# Substitutions in a helical minibinder against a bacterial NADAR family protein

Target sequence: MSIYNRAALLEAIENGEVFEYLLFYGHKASTDGSVTASCCSQWFPAPFKIDGVEYSTAEHFMMAAKARLFNDSEMLENILACQSPKEAKAFGRKVRNFEGDVWKNHCTQIVVAANHAKFSQNQAFTEWLVATAPKVLVEASLWDRIWGIGMAQSNPKALDPSQWKGENLLGFALMQVRDQLSKID

Starting binder, 67 residues: SRRAELSRQIRALEQEVRDYKREYDRLKRLGDKKFSSEIEDKIASLEPKAQEVMVQIAALKAERAAQ

Co-folded model of the target and the binder:
């Protein structure tokens, strides 16, 4: 019923379901202030609070959660103090005691939590995201094969999940948040 | 022929994308060794540039298919 990973999507297609796709890439805001698909980017400036702490972008929360997961209070402090997602990502790479398998097991939950707060705390973003249903959200990053599909938006194979070069974990996480915000199980 | 000219242009642009990826990978390895705001700025600029080239490639491929 719920499609939150590539394997589930491929199974649904094999069973005869037909999907529409919304490809997104980049964090550049529109020039007229309207909400666009770039609000899906983890680098898009969209402040939100979790447990009384404010985060400037989803990337900041993700890197802070990584530092918490591995008990690196020094990197946590640096991440919470920095202003740009670029810096937050760089500090996240320095998190001590990092274990990739442990991170992999938690990172989807962390991204869902970040985006639930980000979108639910801004009505315009919530309205945009809910209105994308029932489309499959697809991060068309050329080079990110984990969070995106490893393909440019301009590649016609991006509309065929069997041809994707990446897992699209961000797109699926956003679909999970979308369902939570629309109260569809 | 026009088709052959388009194929040469497409191959040249595809090489540009591979060059961007090579530089991206190189800079990521340098950034992993030592943080540099300048290196991170350059890393962040590379995929958008590569995506612009991919748009050109798609347009040329569409033109070639119409020949």
């Amino acid at each position: 019923m719920s499609i939150y990973n590539r394997a589930a999507l491929l199974e649904a297609i094999e069973n005869g379901e037909v999907f529409e796709y919304l490809l997104f890439y980049g964090h550049k805001a529109s020039t007229d202030g309207s909400v666009t698909a770039s609000c899906c980017s983890q680098w898009f400036p969209a402040p939100f609070k979790i447990d009384g702490v404010e985060y400037s972008t989803a990337e900041h929360f993700m890197m802070a959660a990584k530092a918490r997961l591995f008990n690196d209070s020094e990197m946590l402090e640096n991440i919470l103090a920095c202003q740009s997602p670029k810096e937050a990502k760089a500090f996240g790479r320095k998190v001590r005691n990092f274990e990739g398998d442990v991170w992999k097991n938690h990172c989807t939950q962390i991204v869902v939590a970040a985006n639930h707060a980000k979108f639910s705390q801004n009505q315009a973003f919530t309205e945009w995201l809910v209105a994308t249903a029932p489309k499959v959200l697809v991060e068309a990053s050329l080079w990110d094969r984990i969070w995106g599909i490893g393909m440019a938006q301009s590649n016609p194979k991006a509309l065929d999940p069997s041809q994707w070069k990446g897992e699209n974990l961000l797109g699926f996480a956003l679909m999970q948040v979308r369902d939570q915000l629309s109260k569809i199980d | 022929s026009r088709r052959a000219e388009l194929s040469r242009q497409i191959r040249a642009l595809e090489q540009e994308v591979r060059d961007y990826k090579r530089e991206y990978d190189r800079l990521k390895r340098l950034g992993d060794k030592k943080f540099s705001s300048e290196i991170e700025d350059k890393i962040a600029s590379l995929e958008p540039k590569a995506q612009e080239v991919m748009v050109q490639i798609a347009a040329l491929k569409a033109e070639r298919a119409a020949q």

The site on the NADAR protein comprised a helical surface (Lys86, Glu87, Ala90, Phe91, Arg93 and Lys94) and neighboring loops (Tyr25, Trp43, Ala140 to Asp144, Ala152 and Ser154). The binder faced it with two helices and their connecting loop. All structures were computed, as was every gain or loss of binding; nothing was measured.

Each round compared a variant with the baseline, the best design up to that point. Residues below belong to the binder unless assigned to the target.

## Round 1: glutamine in place of Lys21, proline in place of Glu47

Lys21, in the first helix, lay against target Trp143. Glu47, in the second, contacted the target's Tyr25, Leu142 and Trp143 and hydrogen-bonded to its Ser141 and Leu142 backbone. The variant ranked far worse and could not be placed reliably. Proline lacks glutamate's hydrogen-bonding groups and strains helices, which may have contributed.

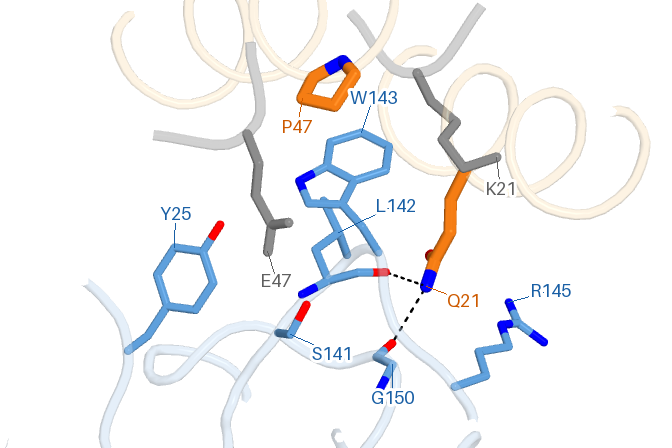
Proline in place of Glu47 and glutamine in place of Lys21 near target Ser141 to Trp143, with old side chains gray, new ones orange and target residues blue. Each close-up shows one of several predicted models, with close polar atoms joined by dashes; the text counts only contacts that most of the models share.

## Round 2: tryptophan in place of Val17, threonine in place of Tyr20

In the first helix, Val17 grazed target Trp143 and Tyr20 rested on it. The pair was predicted to impair binding severely, and no dependable complex emerged. Threonine may have covered the target's indole ring poorly, or tryptophan may have crowded it.

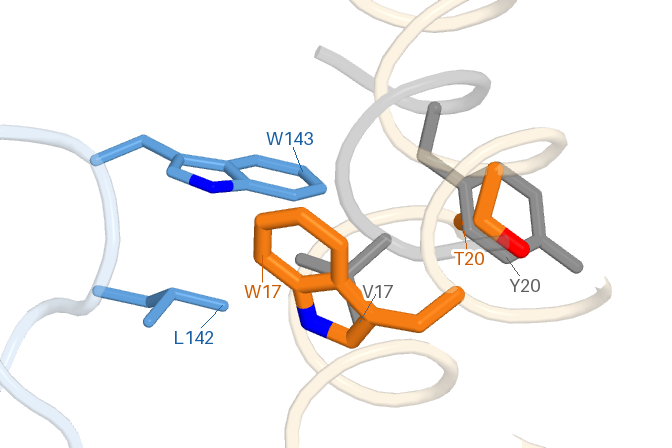
Tryptophan in place of Val17 and threonine in place of Tyr20, beside target Leu142 and Trp143.

## Round 3: glutamate in place of Ser37, leucine in place of Gln51

Ser37, in the second helix, had no lasting target contact. Gln51 met the target's Tyr25 and Ala152 and hydrogen-bonded to its Ala140 backbone. By the model, this variant was much less likely to bind, and its position was uncertain. Leucine may have left the target backbone without a polar partner.

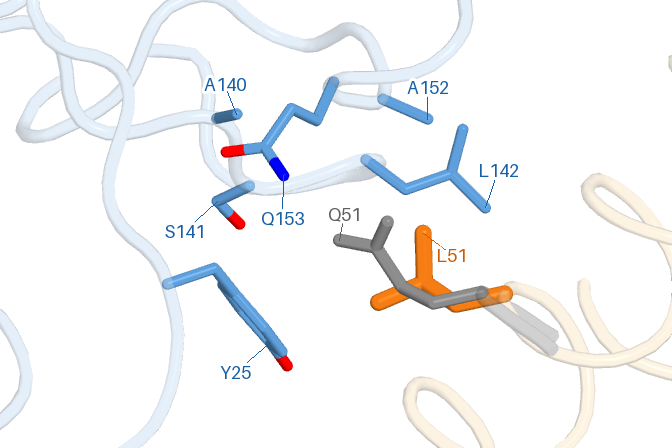
Leucine in place of Gln51, near target Tyr25, Ala140 and Ala152.

## Round 4: isoleucine in place of Asp32, histidine in place of Gln51

Asp32, ending the first helix, formed a salt bridge with target Arg93, while Gln51 held its bond to the target's Ala140 backbone. The variant ranked better and became the baseline.

Ile32 only brushed target Arg93 and Lys94. His51 fitted against the target's Tyr25, Ser141, Leu142 and Ala152 and hydrogen-bonded to its Leu142 backbone. Glu47 traded some packing for a bond to the target's Trp143 backbone, and Phe35 reached target Glu87. Histidine's flat, polar ring plausibly suited a pocket offering both packing surface and exposed backbone, although neither substitution was tested alone.

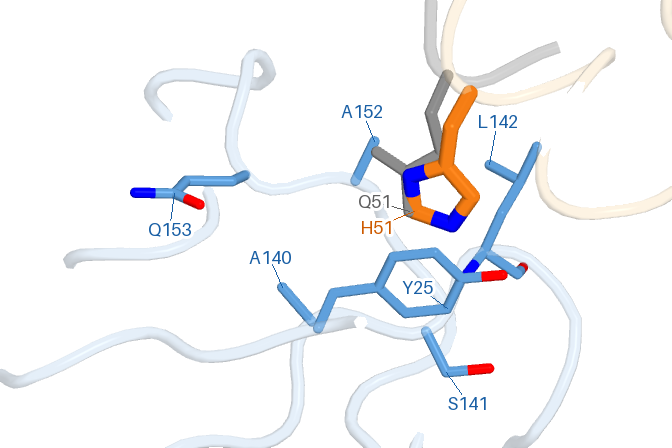
Histidine in place of Gln51, among target Tyr25, Ser141, Leu142 and Ala152.

## Round 5: leucine in place of Tyr24, tryptophan in place of Ala44

Tyr24, in the first helix, leaned on target Trp143; Ala44, in the second, sat against target Trp43. A much weaker binder was expected, and the model found no convincing arrangement. Lost aromatic packing at 24 or excess bulk at 44 could have been responsible.

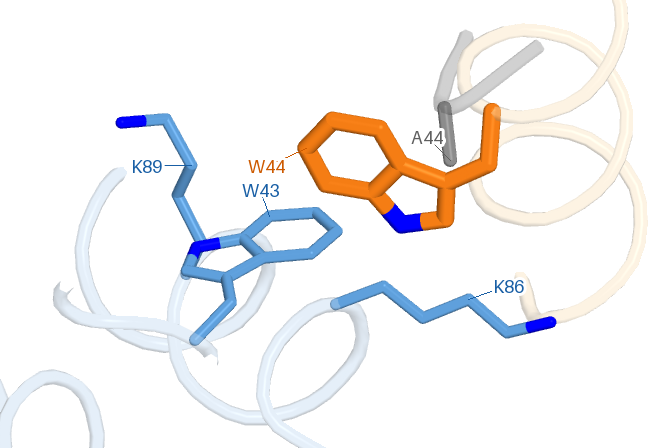
Tryptophan in place of Ala44 near target Trp43, Lys86 and Lys89, with the variant superimposed on the earlier design's pose.

## Round 6: phenylalanine in place of Lys21, arginine in place of Lys28

Lys21 contacted target Trp143, and Lys28, further along the helix, just reached target Arg93. These substitutions were expected to hurt considerably. Phe21 still met target Trp143, but Arg28 had no stable partner. Despite added contacts at Glu47 and His51, Tyr20 left target Trp143 and Phe35 left target Glu87 and Ala90, suggesting an unfavorable shift of the binder.

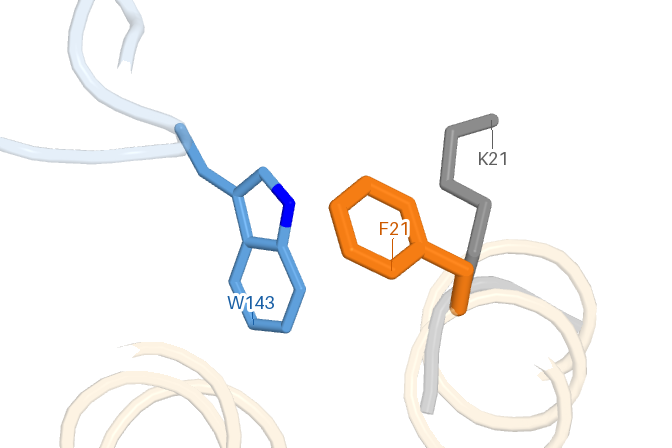
Phenylalanine in place of Lys21 beside target Trp143, with the old binder superimposed on the new pose.

## Round 7: leucine in place of Ile32, tyrosine in place of Ile43

Both isoleucines lightly touched target Arg93, and Ile32 also skimmed target Lys94. The design ranked worse. Leu32 settled against target Arg93 and Tyr43 stayed marginal, while Leu46 lost target Trp143. Packing at the edge may have come at the expense of a more central contact.

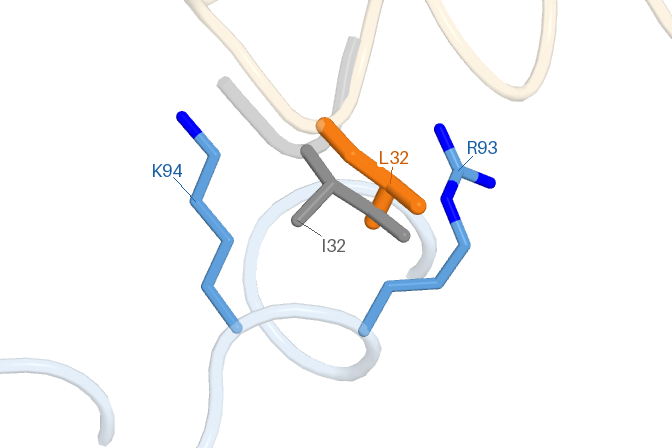
Leucine in place of Ile32, near target Arg93 and Lys94.

## Round 8: leucine in place of Glu40, asparagine in place of Asp41

These second-helix acids formed salt bridges, Glu40 with target Arg93 and Asp41 with target Lys86. Glu40 also lay against target Lys86 and Ala90. The pair was predicted to improve binding and was carried forward.

Leu40 covered target Lys86, Glu87 and Ala90, and Asn41 hydrogen-bonded to that lysine. New packing joined Lys28 to target Arg93, Phe35 to target Phe91, and Ala58 to target Ser154. Although charged, this target helix offers a nonpolar patch of alanine and side-chain stems. Burying it may have been worth more than exposed salt bridges, which compete with water.

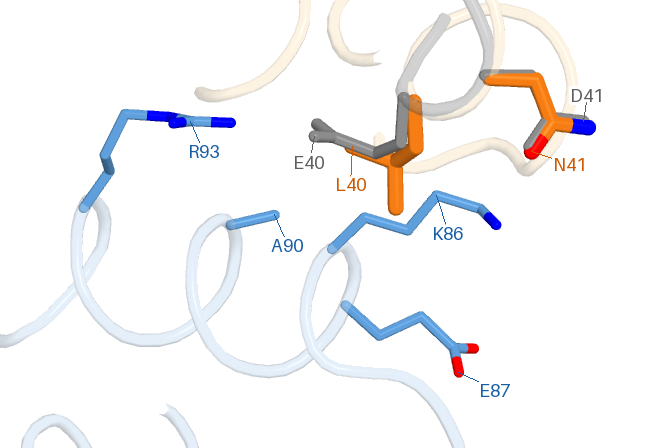
Leucine in place of Glu40 and asparagine in place of Asp41, facing target Lys86, Glu87, Ala90 and Arg93.

## Round 9: methionine in place of Phe35, tyrosine in place of Ala44

From the connecting loop, Phe35 rested on target Ala90 and Phe91; Ala44 adjoined target Trp43. The model rated binding far less likely. Met35 kept no consistent contact. Tyr44 reached the target's Trp43, Lys86 and Lys89 and hydrogen-bonded to its Arg93, but Lys28 lost that arginine and His51 lost target Leu142. The larger residue may have wedged the binder away from its other partners.

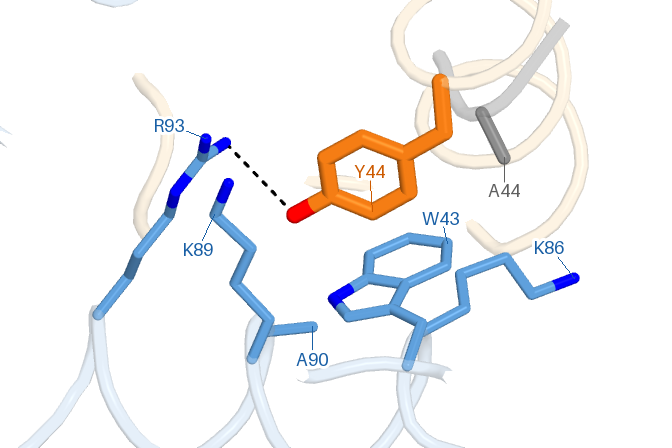
Tyrosine in place of Ala44, among target Trp43, Lys86, Lys89 and Arg93.

## Round 10: lysine in place of Leu46, glutamate in place of Val55

In the second helix, Leu46 bordered target Trp143 and Val55 grazed target Ser154. The variant was expected to be a weaker binder. Lys46 still met the tryptophan and Phe35 gained target Lys94, but Glu55 had no regular partner. Met54 and Ala58 lost their links to target Ser154, as did Lys28 to target Arg93. The new charges may have unsettled the helix's fit.

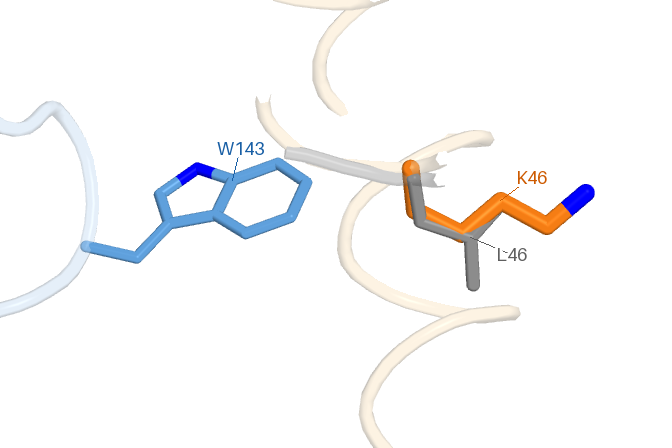
Lysine in place of Leu46, beside target Trp143.

## Round 11: histidine in place of Lys28, glycine in place of Ala58

Lys28 lay along target Arg93, and Ala58, late in the second helix, met target Ser154. The result ranked far worse. His28 kept its packing and added a hydrogen bond to the arginine, but Gly58 scarcely reached the serine. Phe35 gained target Lys94, and His51 exchanged target Leu142 for Gln153. Glycine's flexibility may have loosened the helix carrying His51.

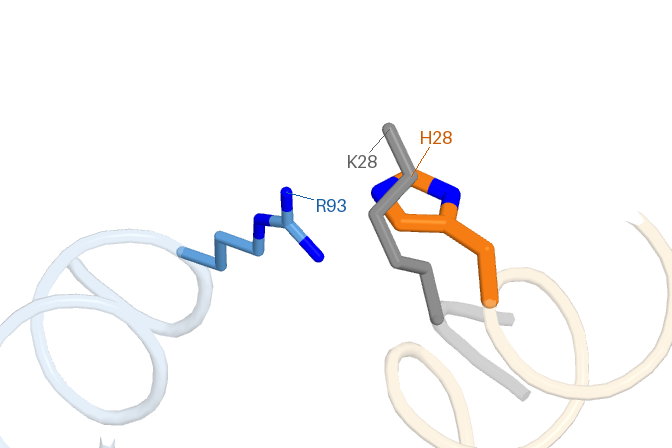
Histidine in place of Lys28, beside target Arg93.

## Round 12: alanine in place of Lys28, lysine in place of Leu46

Lys28 flanked target Arg93, and Leu46 flanked target Trp143. Together the substitutions were predicted to impair binding greatly, leaving no trustworthy pose. Lys46 had been compatible with a defined complex in round 10, so shortening Lys28 probably added to the damage.

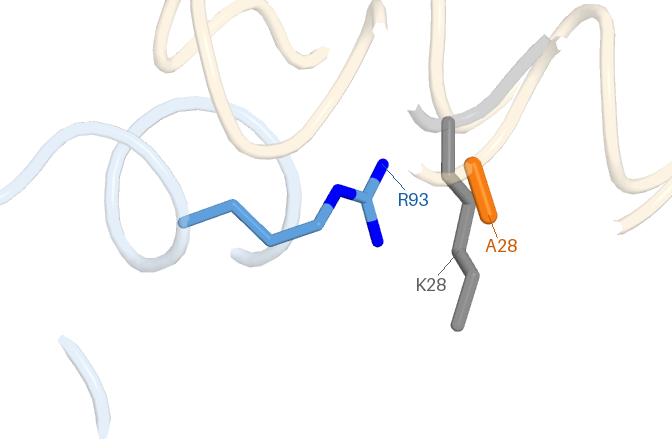
Alanine in place of Lys28 near target Arg93, with the variant superimposed on the earlier design's pose.

## Round 13: alanine in place of Gly31, alanine in place of Val55

Gly31, near the end of the first helix, had no persistent contact, and Val55 only skimmed target Ser154. The variant was expected to be a stronger binder and became the baseline. Ala31 brushed target Lys94 and Ala55 remained marginal, so contacts did not explain the gain. Alanine favors helices more than glycine or valine does and may have steadied the fold.

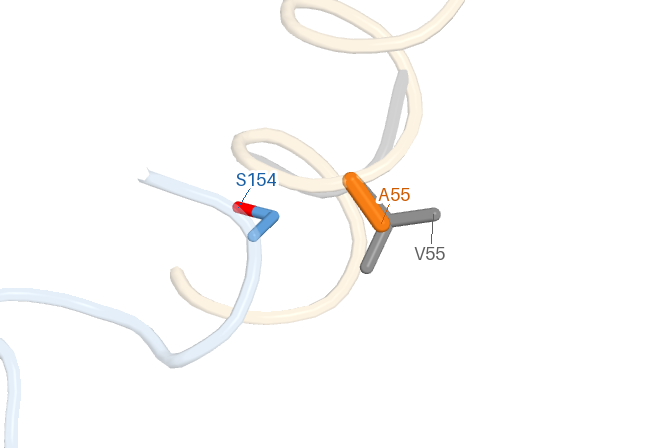
Alanine in place of Val55, near target Ser154.

## Round 14: valine in place of Tyr24, glutamine in place of Leu40

Tyr24 packed against target Trp143, while Leu40 covered target Lys86, Glu87 and Ala90. Binding became much less likely, by the model, and no placement was credible. A smaller residue at 24 and a polar one at 40 may have weakened both hydrophobic patches at once.

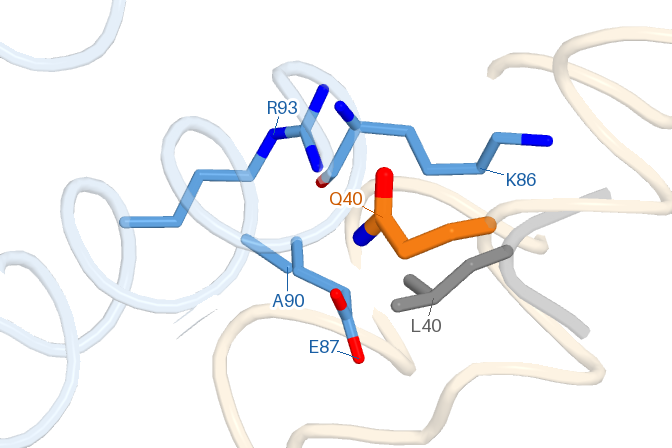
Glutamine in place of Leu40 near target Lys86, Glu87 and Ala90, with the variant superimposed on the earlier design's pose.

## Round 15: methionine in place of Ile43, asparagine in place of Leu46

Ile43 had slight contact with target Arg93, and Leu46 rested on target Trp143. The pair was expected to hurt. Both new residues kept those partners, but Ala44 lost target Trp43. Asparagine, like lysine, was probably a poorer neighbor for the indole than nonpolar leucine.

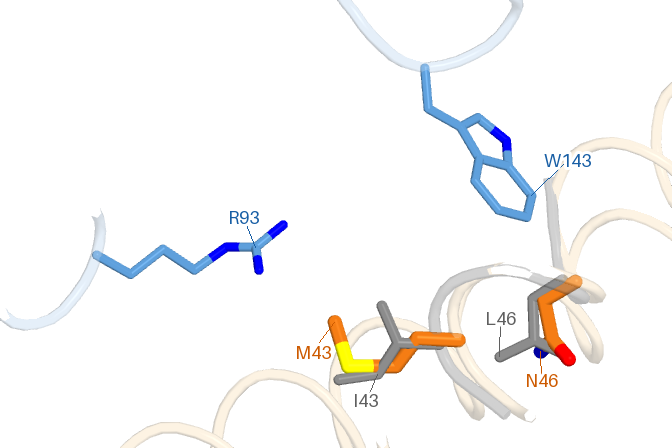
Asparagine in place of Leu46 and methionine in place of Ile43, near target Trp143 and Arg93.

## Round 16: threonine in place of Glu47, tryptophan in place of Pro48

Glu47 contacted the target's Tyr25 and Trp143 and hydrogen-bonded to its Ser141 and the backbone of its Leu142 and Trp143. Pro48 grazed target Tyr25. This design ranked far below the baseline. Thr47 retained only packing on target Trp143, and Trp48 found no steady partner. Ala44 and Leu46 lost their contacts, and Lys28 sat near the like charge of target Arg93. Threonine was probably too short to sustain the hydrogen bonds.

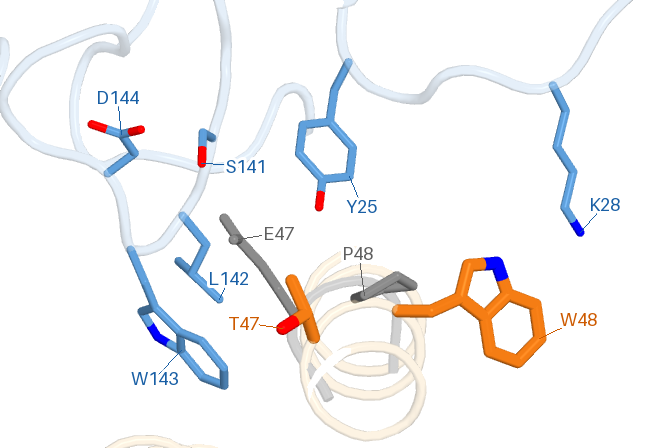
Threonine in place of Glu47 and tryptophan in place of Pro48, near target Tyr25 and Ser141 to Asp144.

## Round 17: glutamate in place of Leu40, phenylalanine in place of Ala44

Leu40 spanned target Lys86, Glu87 and Ala90, and Ala44 abutted target Trp43. A weaker binder was expected. Glu40 restored the salt bridge to target Arg93 but packed only on target Ala90. Phe44 met target His27, Trp43 and Lys86, while Lys28 lost target Arg93 and Met54 lost its bond to target Ser154. Added bulk at 44 again seemed to disturb contacts elsewhere, though the loss of leucine may also have mattered.

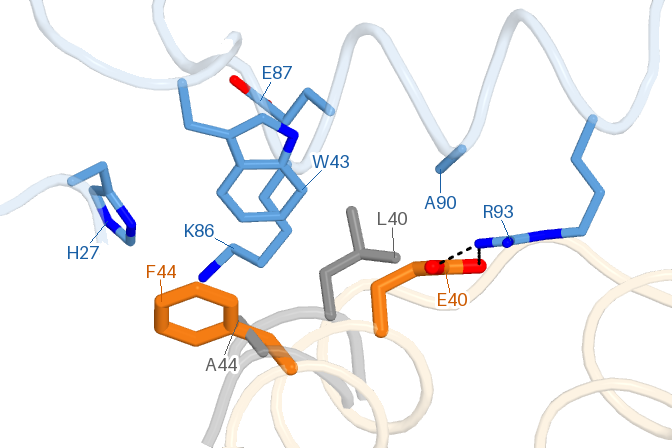
Glutamate in place of Leu40 and phenylalanine in place of Ala44, near target His27, Trp43, Lys86 and Arg93.

## Round 18: alanine in place of Asn41, proline in place of Glu47

Asn41 hydrogen-bonded to target Lys86, and Glu47 to the target's Ser141 to Trp143 loop. The substitutions were predicted to impair binding. Ala41 hardly reached the lysine, Pro47 kept only packing on target Trp143, and Leu46 lost that tryptophan. The missing hydrogen bonds offered the likeliest explanation, although a defined complex survived here, unlike with the same proline in round 1.

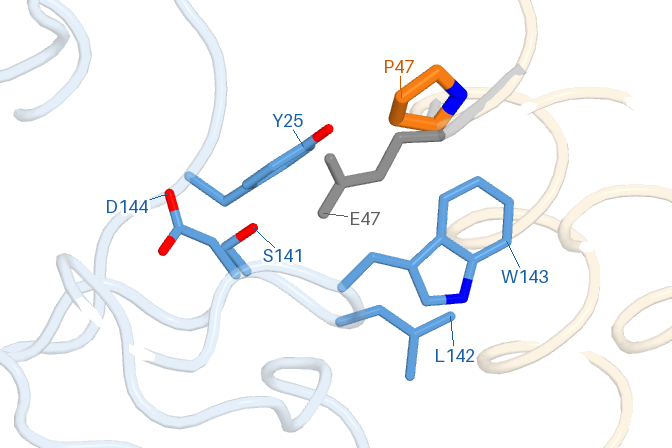
Proline in place of Glu47, near target Tyr25 and Ser141 to Asp144.

## The final design and what the predictions favored

The best design came from round 13 and carried Ala31, Ile32, Leu40, Asn41, His51 and Ala55. It ranked far better than the starting binder, and its interface was predicted with confidence.

Final sequence: SRRAELSRQIRALEQEVRDYKREYDRLKRLAIKKFSSEILNKIASLEPKAHEVMAQIAALKAERAAQ

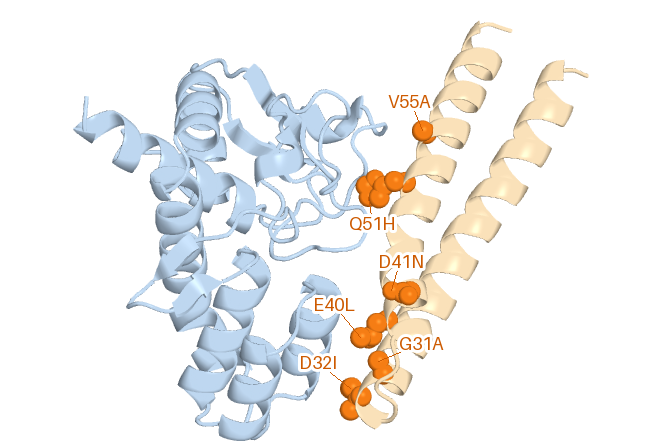
The final complex, with the target pale blue, the binder pale orange and side chains differing from the start as orange spheres.

Because substitutions came in pairs, preferences at single positions remained inferences. The predictions favored enclosing target Trp143 with aromatic residues at 20 and 24, the long stem of Lys21, and nonpolar Leu46 and Ala50. The surrounding target loop called for hydrogen-bonding partners, namely glutamate at 47 and histidine at 51. Met54 and Ala58 extended the interface to target Ser154.

On the target helix, the predictions favored hydrophobic cover from Phe35 and Leu40, neutral Asn41 at target Lys86, and the long chain of Lys28 along target Arg93. The starting salt bridges were dispensable. Small side chains suited position 44, against target Trp43, and the peripheral positions 31 and 55.

The changes to avoid, by the model, were aromatic bulk at 44, smaller residues at 20 or 24, polar residues at 40 or 46, glycine at 58, and side chains unable to hydrogen-bond to the target loop from 47 or 51.